# Reading substitutions in a nanobody against a tail terminator

The target is the tail terminator of Corynebacterium lizhenjunii, or possibly one domain of it: MITAIEIVQAGLDGLVHVPVTHHVPRVRPERFVRVDQGPPREITPVADQALVIIQVYAPDDAAGEEWAIETSGLIHGALAHRWFEMGERVFGWEVSQGPHPFPDPDVPDCVRWQLSGTLLFSPTSAG

The starting binder is this nanobody, numbered sequentially along its chain: DVQLQASGGGSVQAGGSLRLSCVASQNVSSFTFLGWYRQVPGSQRERVALIIRDLSGAAGSVEGRFTISRDNAKNSIYLQMNNLKPEDSAVYYCRADSAEEYWGQGTQVTVSS

Co-folded model of the target and the binder:
Amino acid sequence: MITAIEIVQAGLDGLVHVPVTHHVPRVRPERFVRVDQGPPREITPVADQALVIIQVYAPDDAAGEEWAIETSGLIHGALAHRWFEMGERVFGWEVSQGPHPFPDPDVPDCVRWQLSGTLLFSPTSAG
Amino acid sequence: DVQLQASGGGSVQAGGSLRLSCVASQNVSSFTFLGWYRQVPGSQRERVALIIRDLSGAAGSVEGRFTISRDNAKNSIYLQMNNLKPEDSAVYYCRADSAEEYWGQGTQVTVSS
């Protein structure tokens, strides 16, 4: 079994050059991407769907914000228009929310940009 | 047992068109994933196009030129291939998944410059 988080992490690894994590790291990089998901739901015998939330963190300054906007836009474009190229386990991406600012009150010295969508995927190696 | 019979391949000059067909031995409406793949000798089989639910997609290398479709009344899956290029030459395989994944036997497409 493979999770939507794992699939998206793998797909983003070749696209972004910063850590892609499931949690905010304890030793926080200046710039990183967080991937989270809602509960998966079976849509066919061979495919699941799950809401995926992607958050881009950067320093709270002009350069950090510009990078966060650009990086969240890059991720959004890849998922919206090139999901087919993200791997054989990816069957589709349905945009929920495009990139938008979404501050993290627990990390006040960072800007955070968020996007979300529903990943359609194969949770098994056979399918 | 489910069987998929692929056909419609052949030789064509660059810029030409072909339509591949894949006929299922059972009702195609029972399949939840439908796809076309291709393979050149010595390479891994690559995904070309797919349908799942109301969503469809195609590889970037064939985007705008190839269209996957299905006809439930004829238990068939199609790949319409337009503006063919020599790099499209390969054996094309249809795939349909239900509880298991099923594959057609392949049909050869050869595009001459």

All structures and binding outcomes here come from computer predictions, not measurements.

## 1. Positions 52 and 101

What happens with tyrosine in place of the binder's Ile52, in CDR2, and tryptophan in place of its Glu101, in CDR3?

Prediction: By the model, this design is about as likely to bind as the start, which is retained. Ile52 rests against the target's Phe91 and Leu120, whereas tyrosine keeps only Leu120. Trp101 reaches the target's Val46 and Phe91, where glutamate had no lasting partner. Meanwhile, the binder's Arg53 loses its hydrogen bond to the target's Gln49 and its salt bridge with Glu94. Gains and losses may cancel.

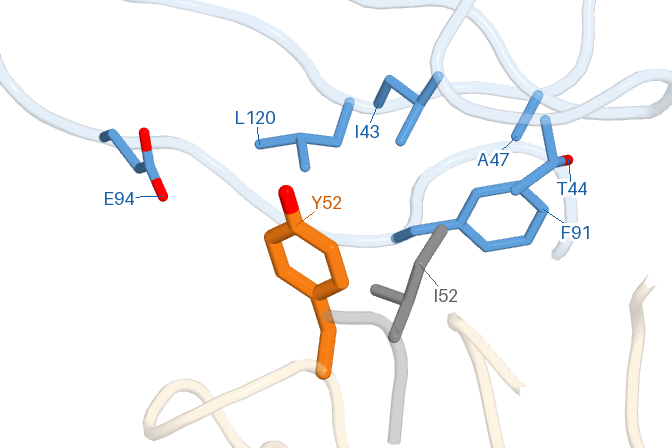
Tyrosine in place of Ile52 near the target's Phe91 and Leu120, with the old side chain gray, the new one orange and target residues blue. In every panel, a dashed line is a polar contact in that particular model; some don't hold up in repeat predictions, and the text doesn't count them.

## 2. Positions 55 and 101

How does the binder fare with tyrosine in place of Leu55, in CDR2, and proline in place of Glu101?

Prediction: Its modelled chance of binding hardly moves, so neither substitution is kept. Leucine lies against the target's Trp83 and Gly92, while tyrosine meets Leu120 and hydrogen-bonds to Glu94. Pro101 only grazes the target's Gly127. The binder's Arg53 trades its polar bonds for contact with the target's Thr44, a loss that tyrosine's new bond may offset.

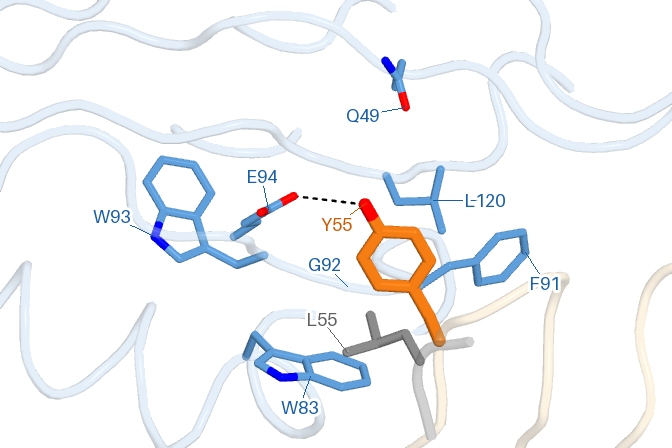
Tyrosine in place of Leu55, with the target's Trp83, Gly92, Glu94 and Leu120.

## 3. Position 57

What does glutamate in place of the binder's Gly57, in CDR2, do?

Prediction: It makes binding far less likely, by the model, and is dropped. Glycine just brushes the target's Trp83 and Phe84, and with glutamate the binder cannot be placed reliably. The loop may need glycine's small size or backbone freedom beside these aromatic rings.

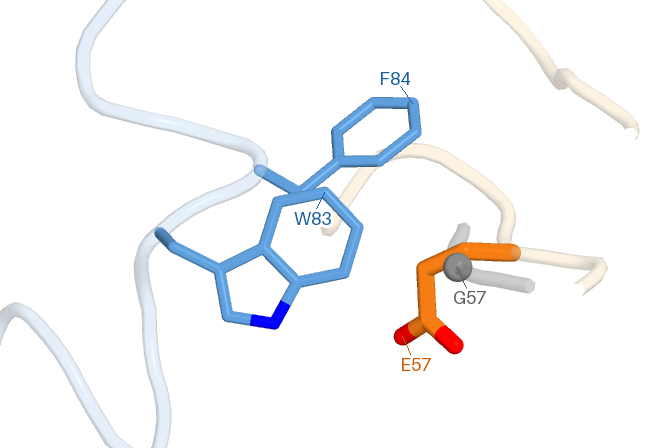
Glutamate in place of Gly57, beside the target's Trp83 and Phe84.

## 4. Positions 53 and 57

What about histidine in place of both Arg53 and Gly57 in the binder's CDR2?

Prediction: This design is much less likely to bind, by the model, and the start stays ahead. No dependable complex emerges. Histidine is shorter than arginine and mostly uncharged, so it may not sustain the bonds to the target's Gln49 and Glu94. It also adds bulk at 57, and either substitution could be responsible.

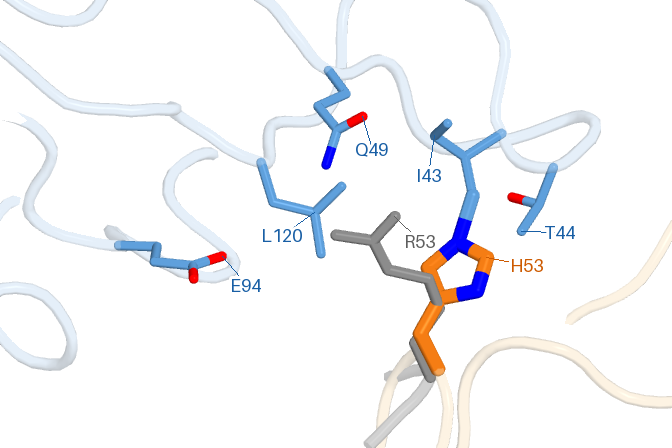
Histidine in place of Arg53, with the target's Gln49, Glu94 and Leu120.

## 5. Positions 53 and 56

How does CDR2 respond to serine in place of Arg53 and alanine in place of Ser56?

Prediction: The modelled likelihood of binding falls sharply, and both are discarded. The binder's position becomes uncertain. Serine lacks the reach and charge that arginine offers the target's Glu94, while the original Ser56 only skims the target's Trp83. That suggests position 53 matters more, though the pair does not separate them.

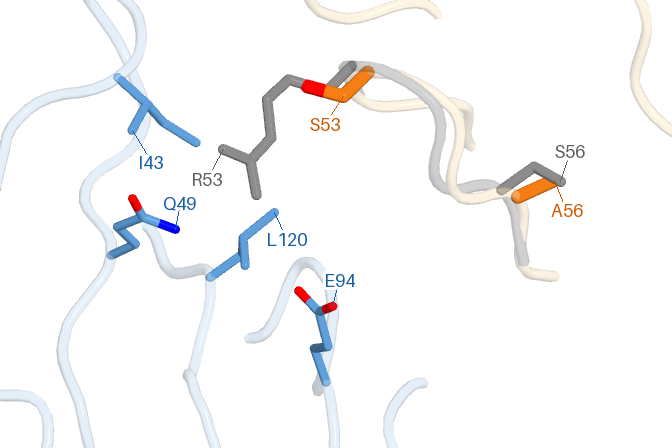
Serine in place of Arg53, from the design also carrying Ala56, near the target's Gln49 and Glu94.

## 6. Position 31

What follows from valine in place of the binder's Phe31, in CDR1?

Prediction: The model finds this design more likely to bind, and it becomes the best design so far. Neither side chain touches the target consistently, so the contacts do not explain the gain.

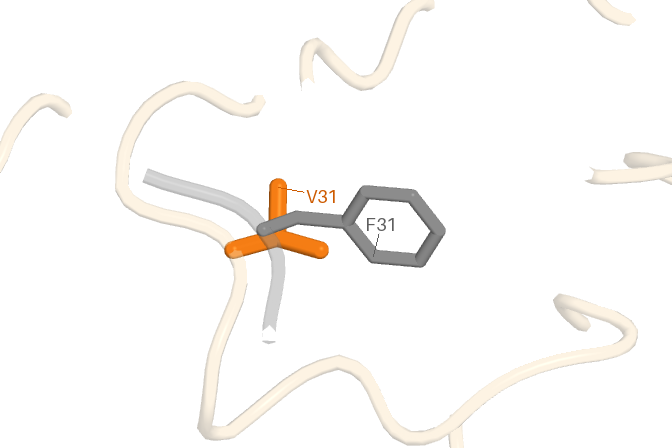
Valine in place of Phe31, with the old binder laid onto the new pose and no target residue close enough to draw.

## 7. Positions 52 and 57

With Val31 carried forward, what comes of arginine in place of the binder's Ile52 and serine in place of its Gly57?

Prediction: Binding is far less likely, by the model, so neither stays. Isoleucine nestles among the target's Ile43, Phe91 and Leu120, but arginine only brushes Ile43 and Leu120. The binder's Arg53 also loses its polar bonds, although Ser57 meets the target's Trp83 and Phe84 more closely than glycine does. A charge may suit the greasy patch at 52 poorly, but losing glycine could also contribute.

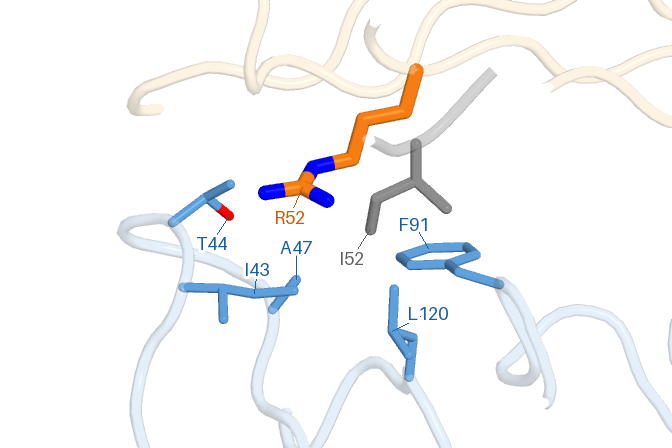
Arginine in place of Ile52, near the target's Ile43, Phe91 and Leu120.

## 8. Positions 55 and 56

Where do glutamate in place of the binder's Leu55 and aspartate in place of its Ser56 lead?

Prediction: They lead to a design much less likely to bind, by the model, which is set aside. In the best design so far, Leu55 contacts the target's Gly92, Glu94 and Leu120, and Ser56 grazes Trp83. The new binder finds no reliable placement, perhaps because the added negative charge lies close to Glu94.

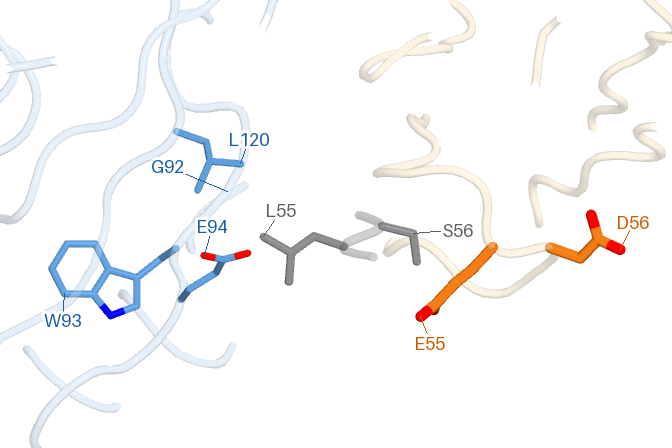
Glutamate and aspartate in place of Leu55 and Ser56, laid onto the earlier pose near the target's Gly92, Trp93, Glu94 and Leu120.

## 9. Position 56

What is the effect of isoleucine in place of the binder's Ser56?

Prediction: By the model, binding is about equally likely, and serine stays. Both residues make only glancing contact with the target's Trp83, so the added hydrocarbon seems to find little to do. Elsewhere, the binder's Leu50 loses the target's Phe91, and its Ile52 loses the target's Ile43.

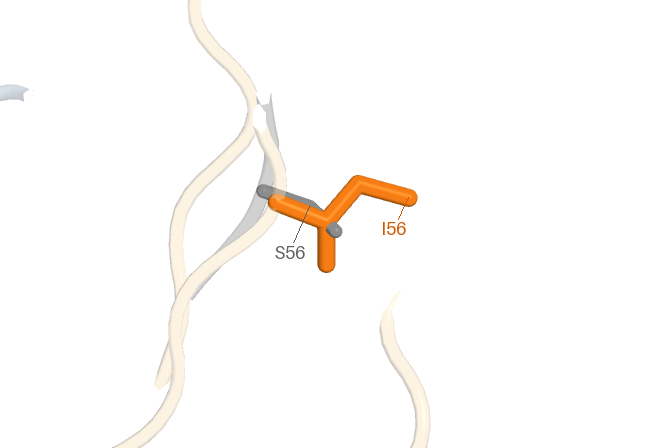
Isoleucine in place of Ser56, with no target residue close enough to draw.

## 10. Positions 33 and 54

What results from proline in place of the binder's Phe33, in CDR1, and glycine in place of its Asp54, in CDR2?

Prediction: This design is far more likely to bind, by the model, and both substitutions join the best design so far. Proline keeps phenylalanine's contact with the target's Phe91 and adds Ala47. Position 54 has no regular partner before or after.

The binder's Val31 now reaches the target's Ile43, Arg53 reaches Leu120, and Asp97 gains a backbone hydrogen bond with Thr44. In exchange, the binder's Ile52 leaves Phe91 and its Asp97 leaves Val46. Compact proline may allow a closer fit, and glycine may relax CDR2, but their contributions cannot be separated.

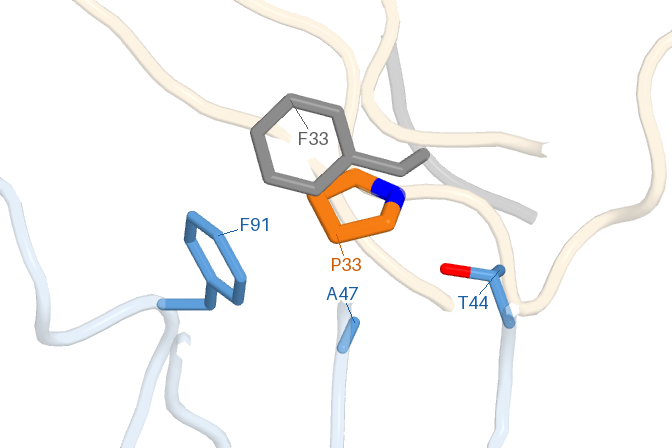
Proline in place of Phe33, with the target's Thr44, Ala47 and Phe91.

## 11. Positions 55 and 57

On this new base, how do arginine in place of the binder's Leu55 and serine in place of its Gly57 perform?

Prediction: The model rates binding as far less likely, and the pair is left behind. Leucine lies against the target's Trp83 and Gly92, with Gly57 brushing Trp83 and Phe84, but the new design yields no trustworthy complex. A charge at 55, the loss of glycine, or both may be the cause.

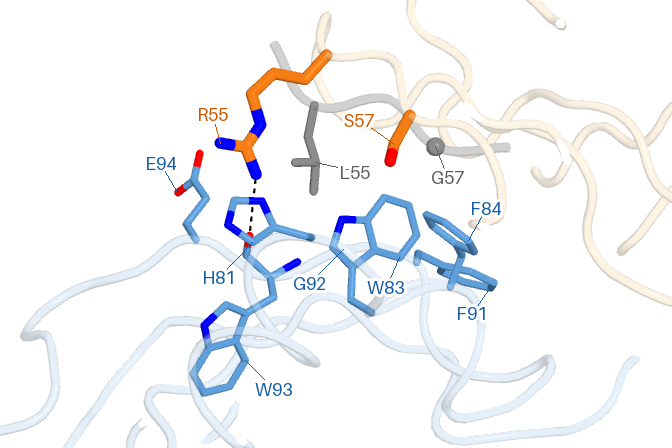
Arginine and serine in place of Leu55 and Gly57, near the target's Trp83, Phe84 and Gly92.

## 12. Position 53

What changes with tyrosine in place of the binder's Arg53?

Prediction: The design is less likely to bind, by the model, so arginine remains. Arginine bonds to the target's Gln49 and Glu94 and leans on Leu120, while tyrosine holds none of them. A long, positively charged side chain appears to suit this partly polar site.

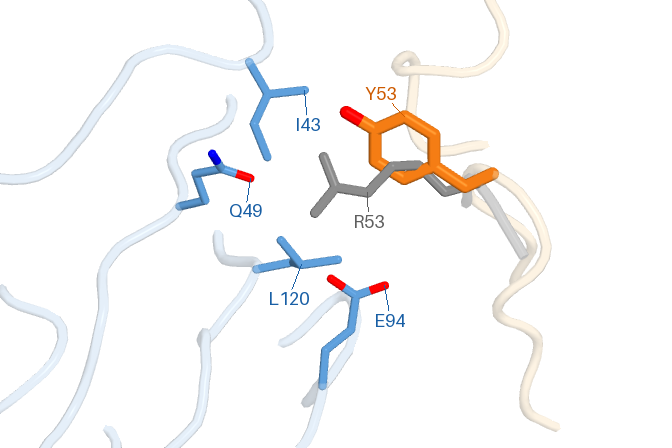
Tyrosine in place of Arg53, with the target's Gln49, Glu94 and Leu120.

## 13. Position 33

How does aspartate in place of the binder's Pro33 turn out?

Prediction: Modelled binding becomes much less likely, and proline is kept. Proline sits against the target's Ala47 and Phe91, whereas aspartate leaves the complex ill-defined. Phenylalanine also works here in the model, so this site probably needs a nonpolar residue.

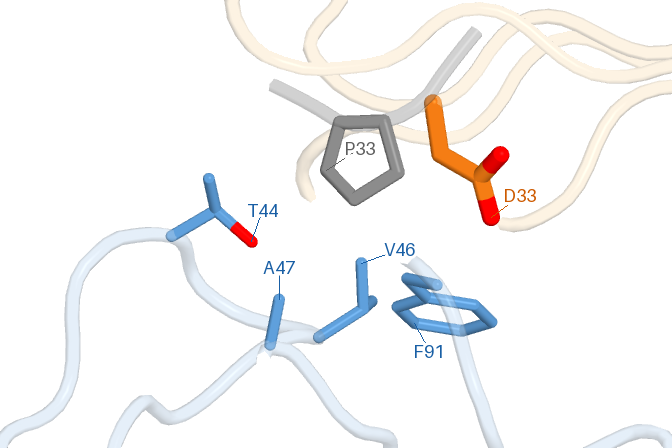
Aspartate in place of Pro33, near the target's Ala47 and Phe91.

## 14. Position 97

What happens with asparagine in place of the binder's Asp97, in CDR3?

Prediction: By the model, it is less likely to bind and is not adopted. Asp97 has a backbone hydrogen bond with the target's Thr44 and contacts Phe91, while asparagine merely skims Val46 and Phe91. The binder's Ser98 also loses its backbone bond with Thr44, though its Ile52 regains Phe91. Aspartate may help hold CDR3 in position for these bonds.

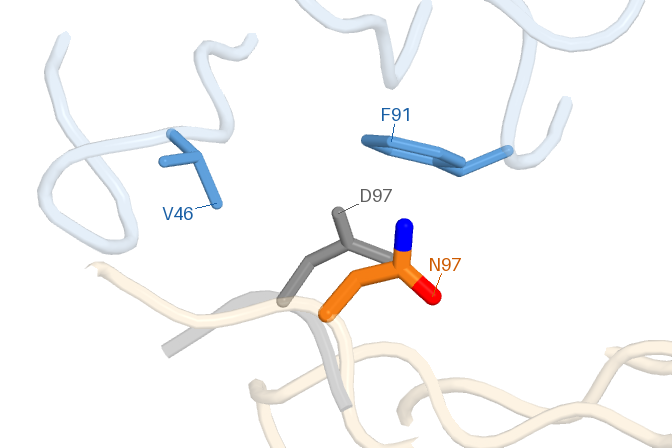
Asparagine in place of Asp97, with the target's Val46 and Phe91.

## 15. Position 50

What does valine in place of the binder's Leu50, in CDR2, bring?

Prediction: Binding is more likely, by the model, making this the best design so far. Valine keeps leucine's contacts with the target's Trp83 and Phe84 but gives up Phe91, which the binder's Ile52 picks up. The shorter side chain may let its neighbor settle against that ring.

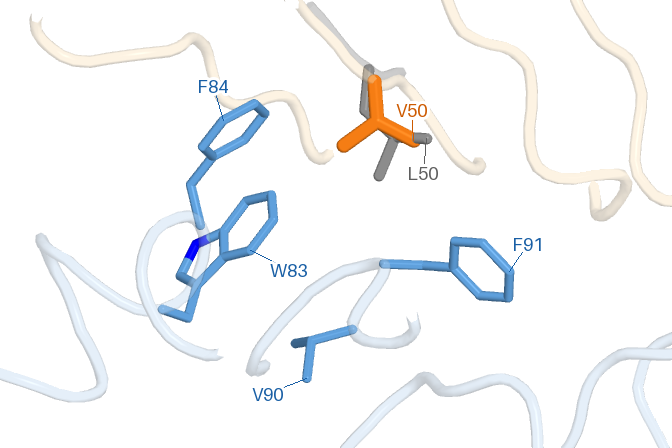
Valine in place of Leu50, with the target's Trp83, Phe84 and Phe91.

## 16. Position 52

With Val50 included, what comes of proline in place of the binder's Ile52?

Prediction: This design is far less likely to bind, by the model, and isoleucine stays. Isoleucine contacts the target's Ile43, Phe91 and Leu120, while the proline design has no convincing placement. Proline has less reach and no backbone hydrogen to donate, so it may both underfill the site and distort CDR2.

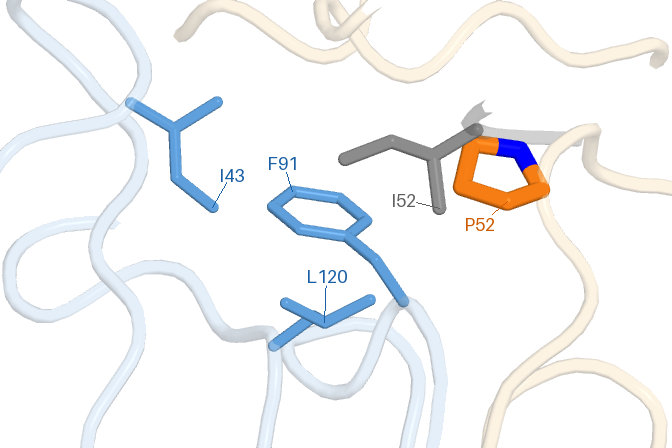
Proline in place of Ile52, laid onto the earlier pose near the target's Ile43, Phe91 and Leu120.

## What the target wants

The best design overall is design 15, which carries Val31, Pro33, Val50 and Gly54. By the model, it is far more likely to bind than the start, and its interface is predicted with confidence.

Its sequence is: DVQLQASGGGSVQAGGSLRLSCVASQNVSSVTPLGWYRQVPGSQRERVAVIIRGLSGAAGSVEGRFTISRDNAKNSIYLQMNNLKPEDSAVYYCRADSAEEYWGQGTQVTVSS

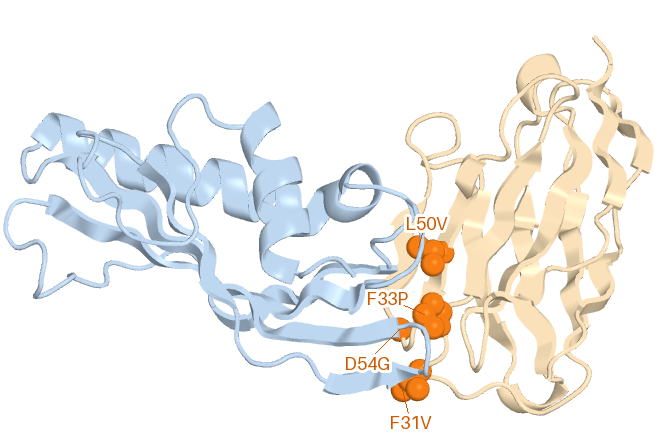
The whole final complex, with the target pale blue, the binder pale orange and side chains that differ from the start as orange spheres.

The predictions favor compact, nonpolar binder residues around the target's aromatic and aliphatic surface. Pro33 meets the target's Ala47 and Phe91, Val50 meets Trp83 and Phe84, and Ile52 spans Ile43, Phe91 and Leu120. The binder's Val31 covers the target's Ile43, and its Leu55 lies along Trp83, Gly92 and Trp93.

Polar contacts complete the modelled interface. Arginine is preferred at binder position 53, facing the target's Gln49 and Glu94, although designs 1 and 2 lose those bonds without a clear penalty. Aspartate is preferred at 97, where it and the binder's Ser98 form backbone bonds with the target's Thr44. The binder's framework Arg47, never substituted, bonds to the target's backbone at Phe84, Gly87, Glu88 and Val90. Binder positions 56 and 101 seem to allow some variation.

The predictions argue against aspartate at 33, proline at 52 and replacing Gly57. Charges at 52 or 55 also look unfavorable, though they appear only alongside other substitutions.